User: What is the target, and where is the site?

Advisor: It is a DUF6894 domain-containing protein from Bradyrhizobium, possibly just one domain of it. The site spans helices, strands and loops, mixing hydrophobic and charged residues. All structures and binding effects here are computed rather than measured.

User: The target sequence is: MPLYFFRIRNGRYSGCADQASEFADRDLAWKEMTNVCADMAAGIARKLQENSEWNMELLDEAKEPVFRIRITSETFE

The starting binder, a nanobody numbered sequentially along its chain, is: QLQLVESGGGLVQAGGSMRLSCAASRNVRTLEMGWHRQAPGKQRELVAKIFFLAIEYADSVKGRFTISRDNTKNTVYLQMNSLKVEDTAVYYCAALDYLDYKEYWGQGTQVTVSS

Predicted structure:
Amino acid sequence: MPLYFFRIRNGRYSGCADQASEFADRDLAWKEMTNVCADMAAGIARKLQENSEWNMELLDEAKEPVFRIRITSETFE
Amino acid sequence: QLQLVESGGGLVQAGGSMRLSCAASRNVRTLEMGWHRQAPGKQRELVAKIFFLAIEYADSVKGRFTISRDNTKNTVYLQMNSLKVEDTAVYYCAALDYLDYKEYWGQGTQVTVSS
């Protein structure tokens, strides 16, 4: 079965499980990642500092990103 | 605030099985949940952790222990099989919130494996 890794990066810390999660297919892995993002989105927005970002990534067995959701803030003059 | 309450510990013979439970006071879906243990005179060590569908085990427990969660009951479990005397420790439930990096800990439950 396909194996995927989950990675979160916020500039200070990168939380990635060392062991893979199994999904029946890539579509199910994507659905889980979007559910995670939805569950965390409001909390991320409230803690987002100026000119910063949060990245949520799904990685394949080679640790290469197959999906990424990025939430950023930008300040303009 | 988050409260974590462990249960299920006790005395068990080597080779036996035991299941620990960790009840949380609120929804923990977005938290990294885990089990740690501390034997007398040793540093506390990670046993298992789960974040969404990602799971990690310490090498010393792989194949013998299984972490799982039931988000509808706000509960995390540790199924321990093929127990060894060296598994004797106080087992703590822990949670980490990646949004603010706050850690939450239970009071611990004693597991004693006798030969």

Binder L53 in CDR2 rests against target E32, and Y98 in CDR3 grazes target N10 and W54. Should I expect L53Y+Y98S to boost binding?

Advisor: No, expect a decline. The mutant has no reliable pose, so contacts cannot explain why. The starting design remains the template, meaning the best design so far.

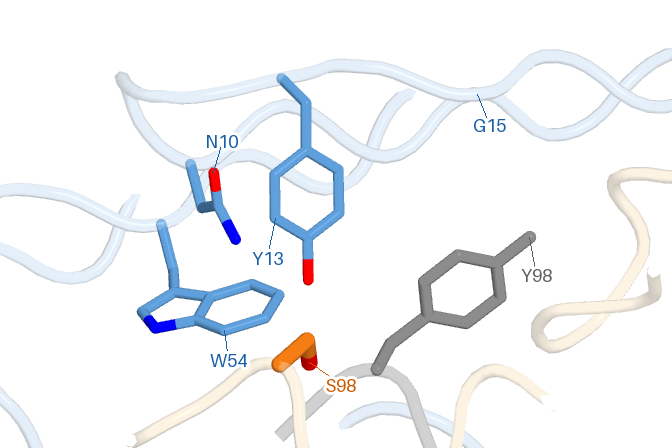
Y98S is shown with target N10 and W54, with the old side chain gray, the new one orange and target residues blue. Dashes in these pictures mark polar contacts in a single prediction; some don't hold up in repeat predictions, and the text doesn't count them.

User: Binder L99 lies against target M40, G43, I44, K47 and W54. Binder A54 skims target Q19 and S21, and binder D100 skims K47. What's A54L+Y98R+L99Y+D100S likely to do to binding?

Advisor: Likely diminish it. The pose is uncertain, and no single substitution can be blamed.

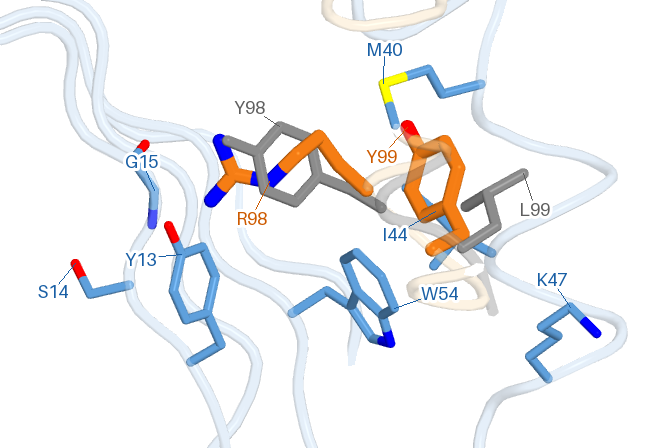
L99Y and Y98R are overlaid on the template's pose, near target Y13, M40 and W54.

User: Does L99Y alone, at that largely hydrophobic patch, make this a weaker binder in the predictions?

Advisor: No, predicted binding is about unchanged, and the template stays. Y99 keeps those contacts except M40 and makes a backbone hydrogen bond to target N10, while binder T30 loses target D39. Gains and losses may cancel.

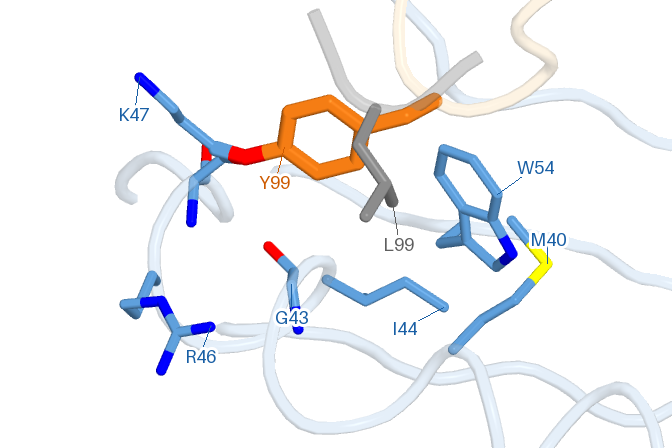
L99Y appears with target M40, I44, K47 and W54.

User: Would L53Y alone, beside target E32, leave predicted binding any different from the template's?

Advisor: No, essentially no different in the model, though the tyrosine cannot be placed reliably. This points to Y98S, alone or in combination, as the problem in L53Y+Y98S.

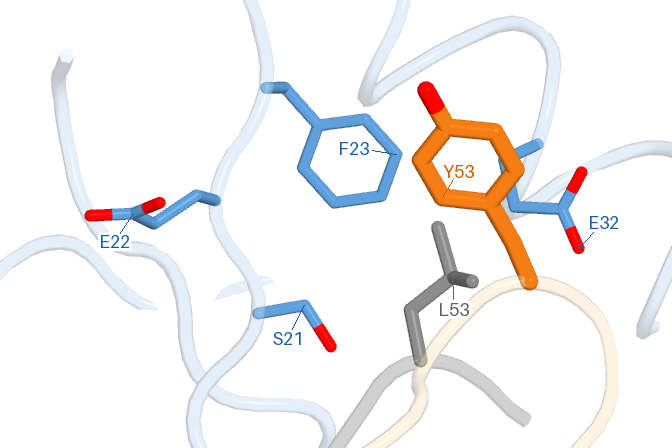
L53Y appears with target F23 and E32.

User: Binder F52 touches target V36, while binder Y57 has no stable contact. Does F52V+L53Y+Y57N+D100L undermine what the template already does well?

Advisor: Yes, it is predicted to undermine binding. No dependable pose emerges, so lost packing from the smaller valine is only a guess.

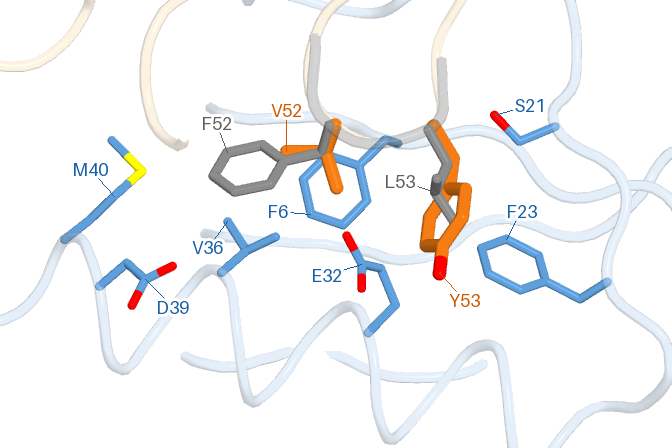
L53Y and F52V are overlaid on the template's pose, near target E32 and V36.

User: Binder I55 also lacks a lasting contact. Does L53Y+I55N+Y98S+L99T reduce predicted binding?

Advisor: Yes, a reduction is predicted, with the pose unresolved. Small polar residues at 98 and 99 may cover hydrophobic surface poorly, but neither is isolated here.

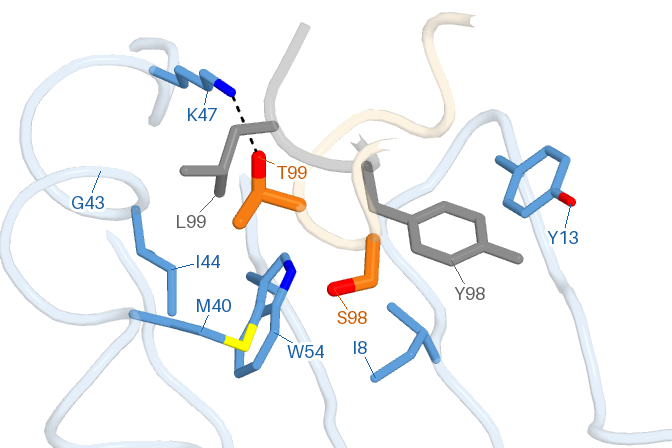
L99T and Y98S appear with target I8, M40, I44 and W54.

User: Binder Y101 in CDR3 leans on target Y13. Should I expect Y101D to boost binding?

Advisor: No, expect no real change. The aspartate trades that packing for a salt bridge with target R12, apparently an even exchange.

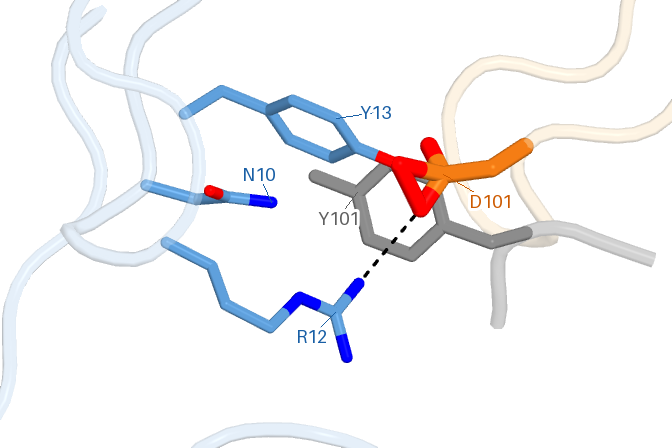
Y101D appears with target R12 and Y13.

User: What's L53V, shortening the side chain against target E32, likely to do to binding?

Advisor: Likely nothing. Valine still reaches E32 and also meets target F23, so leucine seems dispensable. The starting design is still the template.

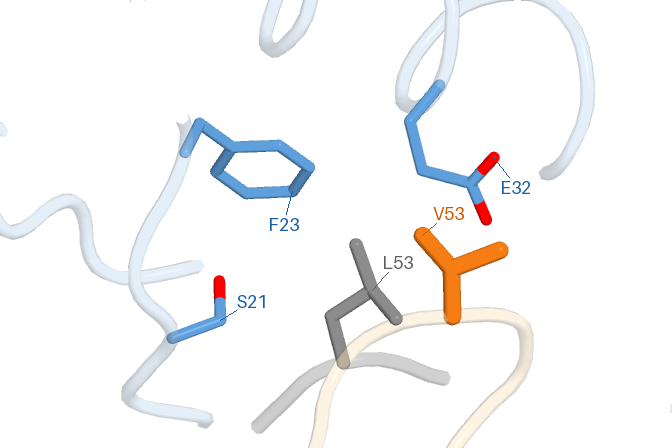
L53V appears with target F23 and E32.

User: Does L53R+Y101F, at the contacts with target E32 and Y13, make this a weaker predicted binder?

Advisor: No, a stronger one is predicted, and it becomes the template. R53 lies against target F23 and E32 and hydrogen-bonds to the E22 backbone. F101 contacts target I8, N10, Y13 and S14, although binder L99 loses W54. Arginine plausibly suits its acidic surroundings, and a ring without a hydroxyl may settle more easily against I8, but the credit cannot be divided.

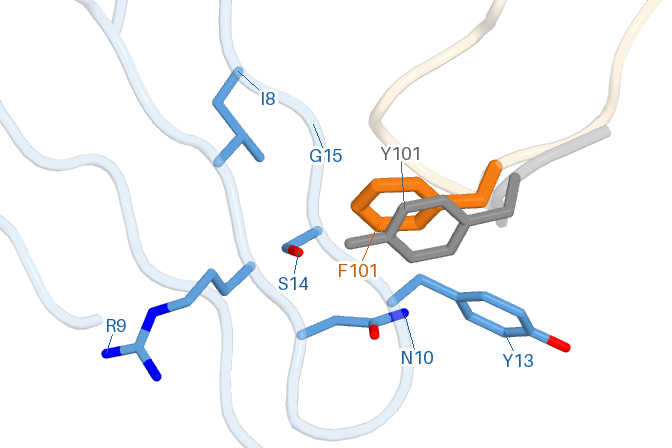
Y101F is shown near target I8, N10, Y13 and S14, with the old binder overlaid on the new pose.

User: In this template, binder R29 in CDR1 forms a salt bridge with target D39, and binder F51 touches target I8. Binder Y98 meets target I8 and G15, with a backbone hydrogen bond to W54. Would R29K+F51V+R53G+Y98H be expected to bind any differently?

Advisor: Yes, far more weakly, by prediction. There is no trustworthy pose, but shrinking several contacting side chains at once probably removes too much interface.

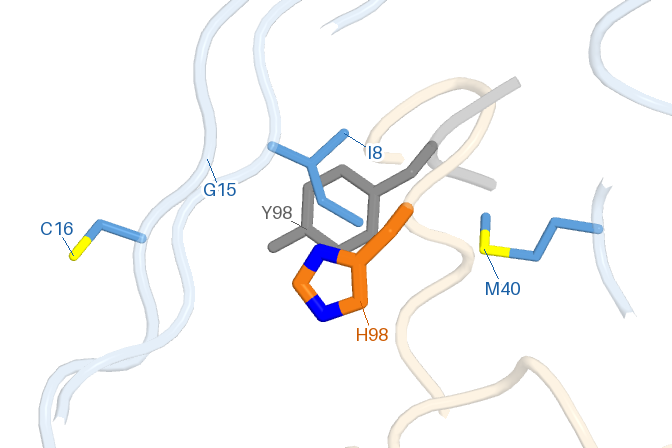
Y98H appears with target I8 and G15.

User: Does R29H+F51Y+Y98M+F101I undermine what the template does well around target D39, I8 and Y13?

Advisor: Yes, it undermines modelled binding, and the pose is unclear. Histidine, being mostly neutral, may replace the salt bridge poorly, and the rings at 98 and 101 may be missed.

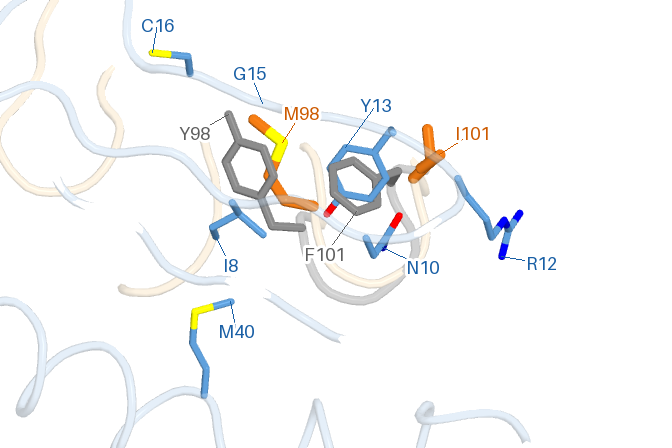
Y98M and F101I appear with target I8, Y13 and G15.

User: F52W+Y98F keeps aromatic rings at the positions facing target V36 and I8. Does it reduce predicted binding?

Advisor: Yes, predicted binding falls. Without a credible pose, either tryptophan's bulk or the missing tyrosine hydroxyl could be responsible.

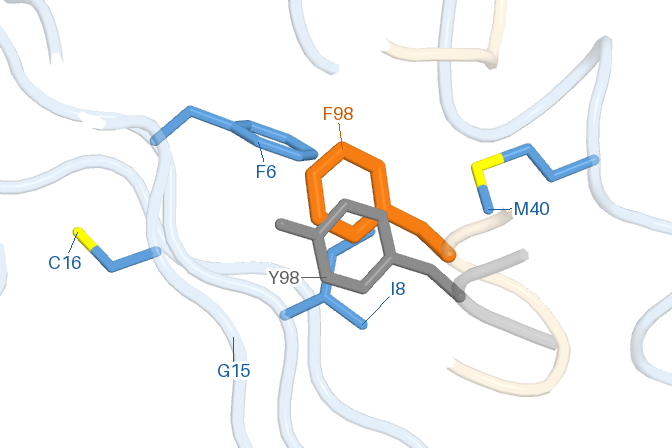
Y98F appears with target F6, I8 and G15.

User: Should I expect Y98I alone, next to target I8 and G15, to boost binding?

Advisor: No, expect a decline. The geometry is uncertain, but this single substitution suggests that hydrophobicity is not enough at 98. Tyrosine's flat ring, its hydroxyl or both may matter.

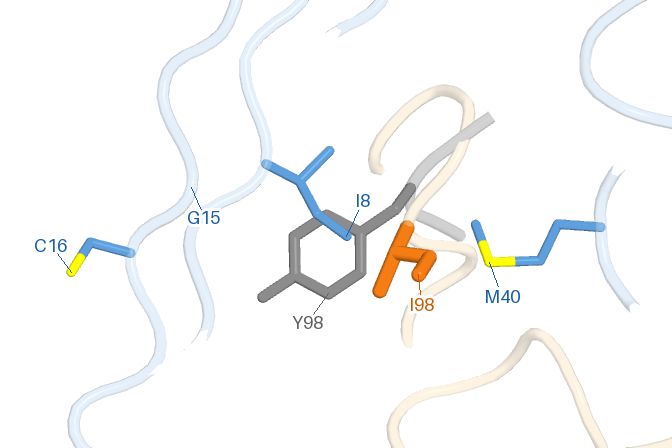
Y98I appears with target I8, G15 and M40.

User: Binder A54 in CDR2 now only brushes target A17 and S21. What's A54F likely to do to binding?

Advisor: Likely enhance it greatly, and this mutant becomes the template. F54 nestles among target F6, S21, F23, E32, M56 and L58, apparently filling a largely hydrophobic pocket beyond alanine's reach. Binder K49 gains a salt bridge with target D18, and binder F51 regains F6. Binder R53 loses F23 but makes a backbone hydrogen bond to target E32.

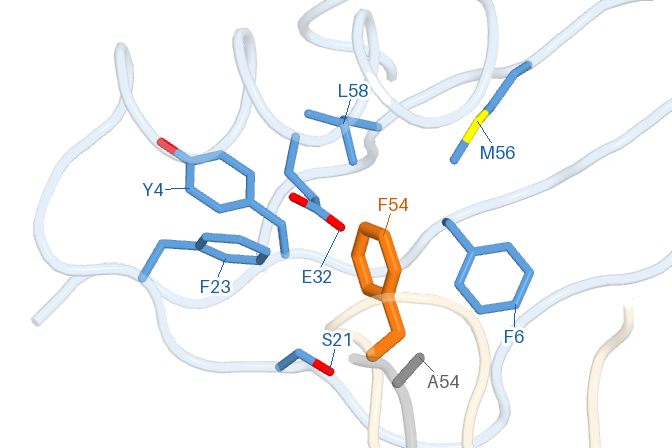
A54F appears with target F6, F23, M56 and L58.

User: Binder D100 now forms a salt bridge with target K47, as R29 does with target D39. Does R29S+D100N make this a weaker predicted binder?

Advisor: Yes, far weaker in the prediction. S29 has no consistent contact, and N100 offers K47 only a hydrogen bond. The bridge from binder K49 to target D18 also disappears. Lost charge pairing is the likely cause, though the two substitutions cannot be separated.

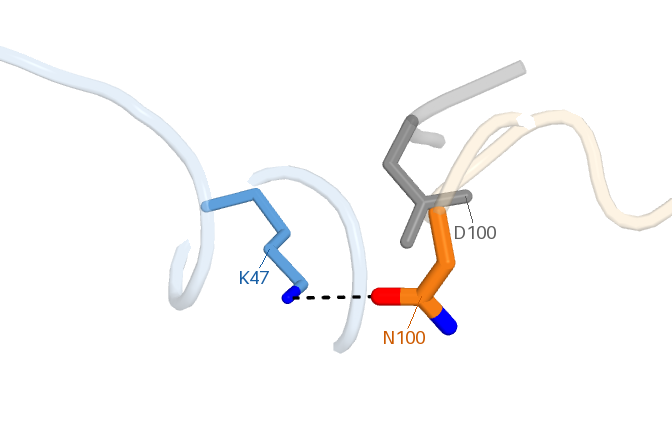
D100N appears with target K47.

User: Binder E56 lies along target A17, D18 and Q19, hydrogen-bonding to the backbone there, close to D18's like charge. Would R53G+F54A+E56S+F101G, which also trims the side chains facing target E32, F23 and Y13, be expected to bind any differently?

Advisor: Yes, it is expected to bind more weakly, in a shifted pose. The glycines hardly reach the target, A54 meets only Q19 and S21, and S56 only Q19. New contacts from binder N27 to target D39 and binder R29 to target E32 apparently cannot repay the lost packing.

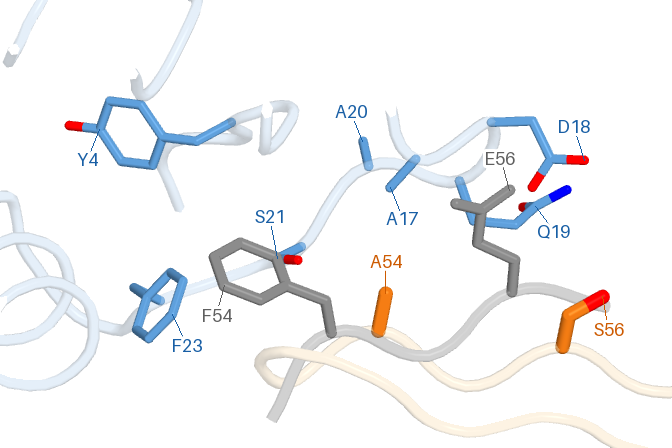
F54A and E56S appear with target D18, Q19, S21 and F23.

User: Does R29N+K49Y+R53Q+D100N undermine what the template does well at target D39, D18, E32 and K47, respectively?

Advisor: Yes, predicted binding drops sharply. No pose is dependable, but every substitution removes a charge facing an opposite one, which again suggests that charge pairing matters.

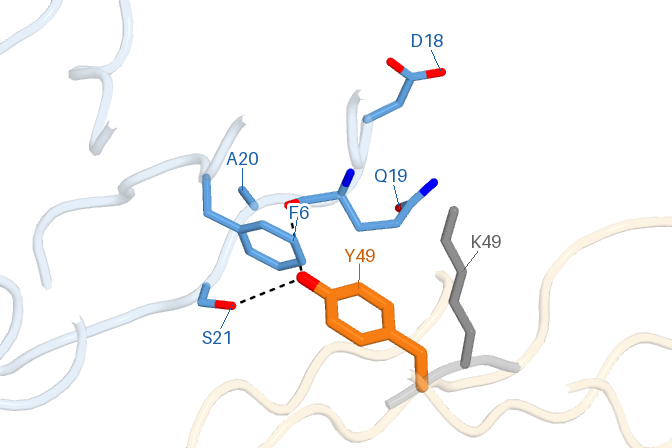
K49Y appears with target D18 and Q19.

User: Binder V28 has no stable contact, the binder's own E32 grazes target F6, and binder F52 now touches target V36, D39 and M40. Does V28I+E32G+F52R+E56N, which also alters the contact with target D18, reduce predicted binding?

Advisor: No, predicted binding increases, making this the template. R52 keeps V36 and forms salt bridges with target E32 and D39. N56 rests on target D18 and Q19 without the like charge, while I28 and G32 make no lasting contact. Binder R53 exchanges its hydrogen bond to target E32 for bonds to S21 and the E22 backbone. Better charge matching is plausible, though no substitution is isolated.

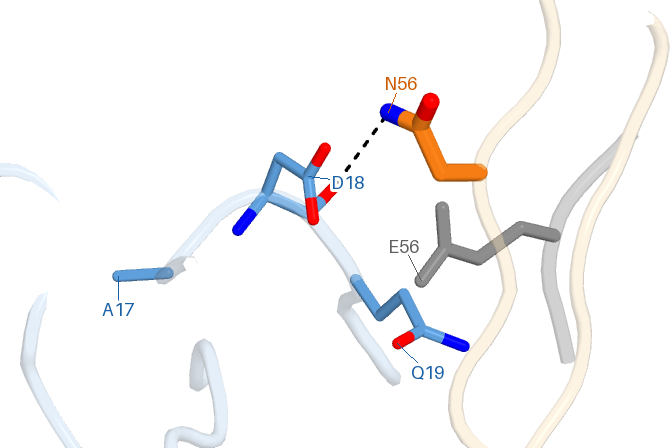
E56N appears with target A17, D18 and Q19.

User: Which design is best overall?

Advisor: That template, which carries V28I+E32G+F52R+L53R+A54F+E56N+Y101F. It is predicted to bind far better than the start, with moderate confidence in its interface.

Its sequence is: QLQLVESGGGLVQAGGSMRLSCAASRNIRTLGMGWHRQAPGKQRELVAKIFRRFINYADSVKGRFTISRDNTKNTVYLQMNSLKVEDTAVYYCAALDYLDFKEYWGQGTQVTVSS

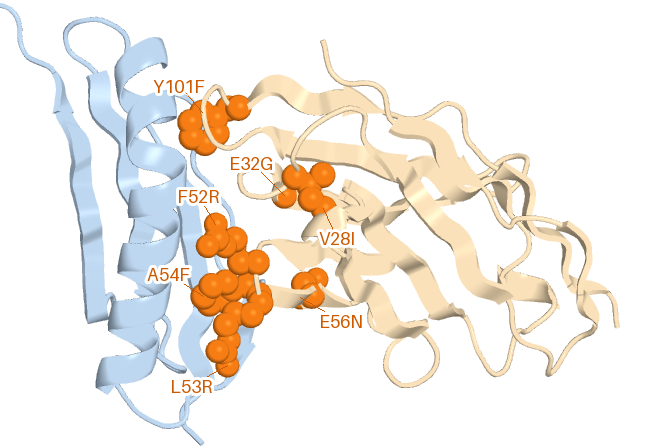
The final complex shows the target in pale blue and the binder in pale orange, with side chains that differ from the start as orange spheres.

User: What does this target want from a binder?

Advisor: The predictions favor hydrophobic packing flanked by matched charges. The clearest single gain is phenylalanine at binder 54, against target F6, F23 and L58. In CDR3 they favor tyrosine at 98 near target I8 and a large side chain, leucine or tyrosine, at 99 against target I44. Phenylalanine at 101 fits beside target Y13, though it is only tested together with R53.

They also favor positive binder residues at 29, 49, 52 and 53, facing target D39, D18 and E32, a neutral residue at 56, and aspartate at 100 opposite target K47. This support comes from combined substitutions, and position 53 tolerates several side chains.

The predictions argue against replacing Y98, neutralizing the salt bridges, or shrinking several contacting side chains together.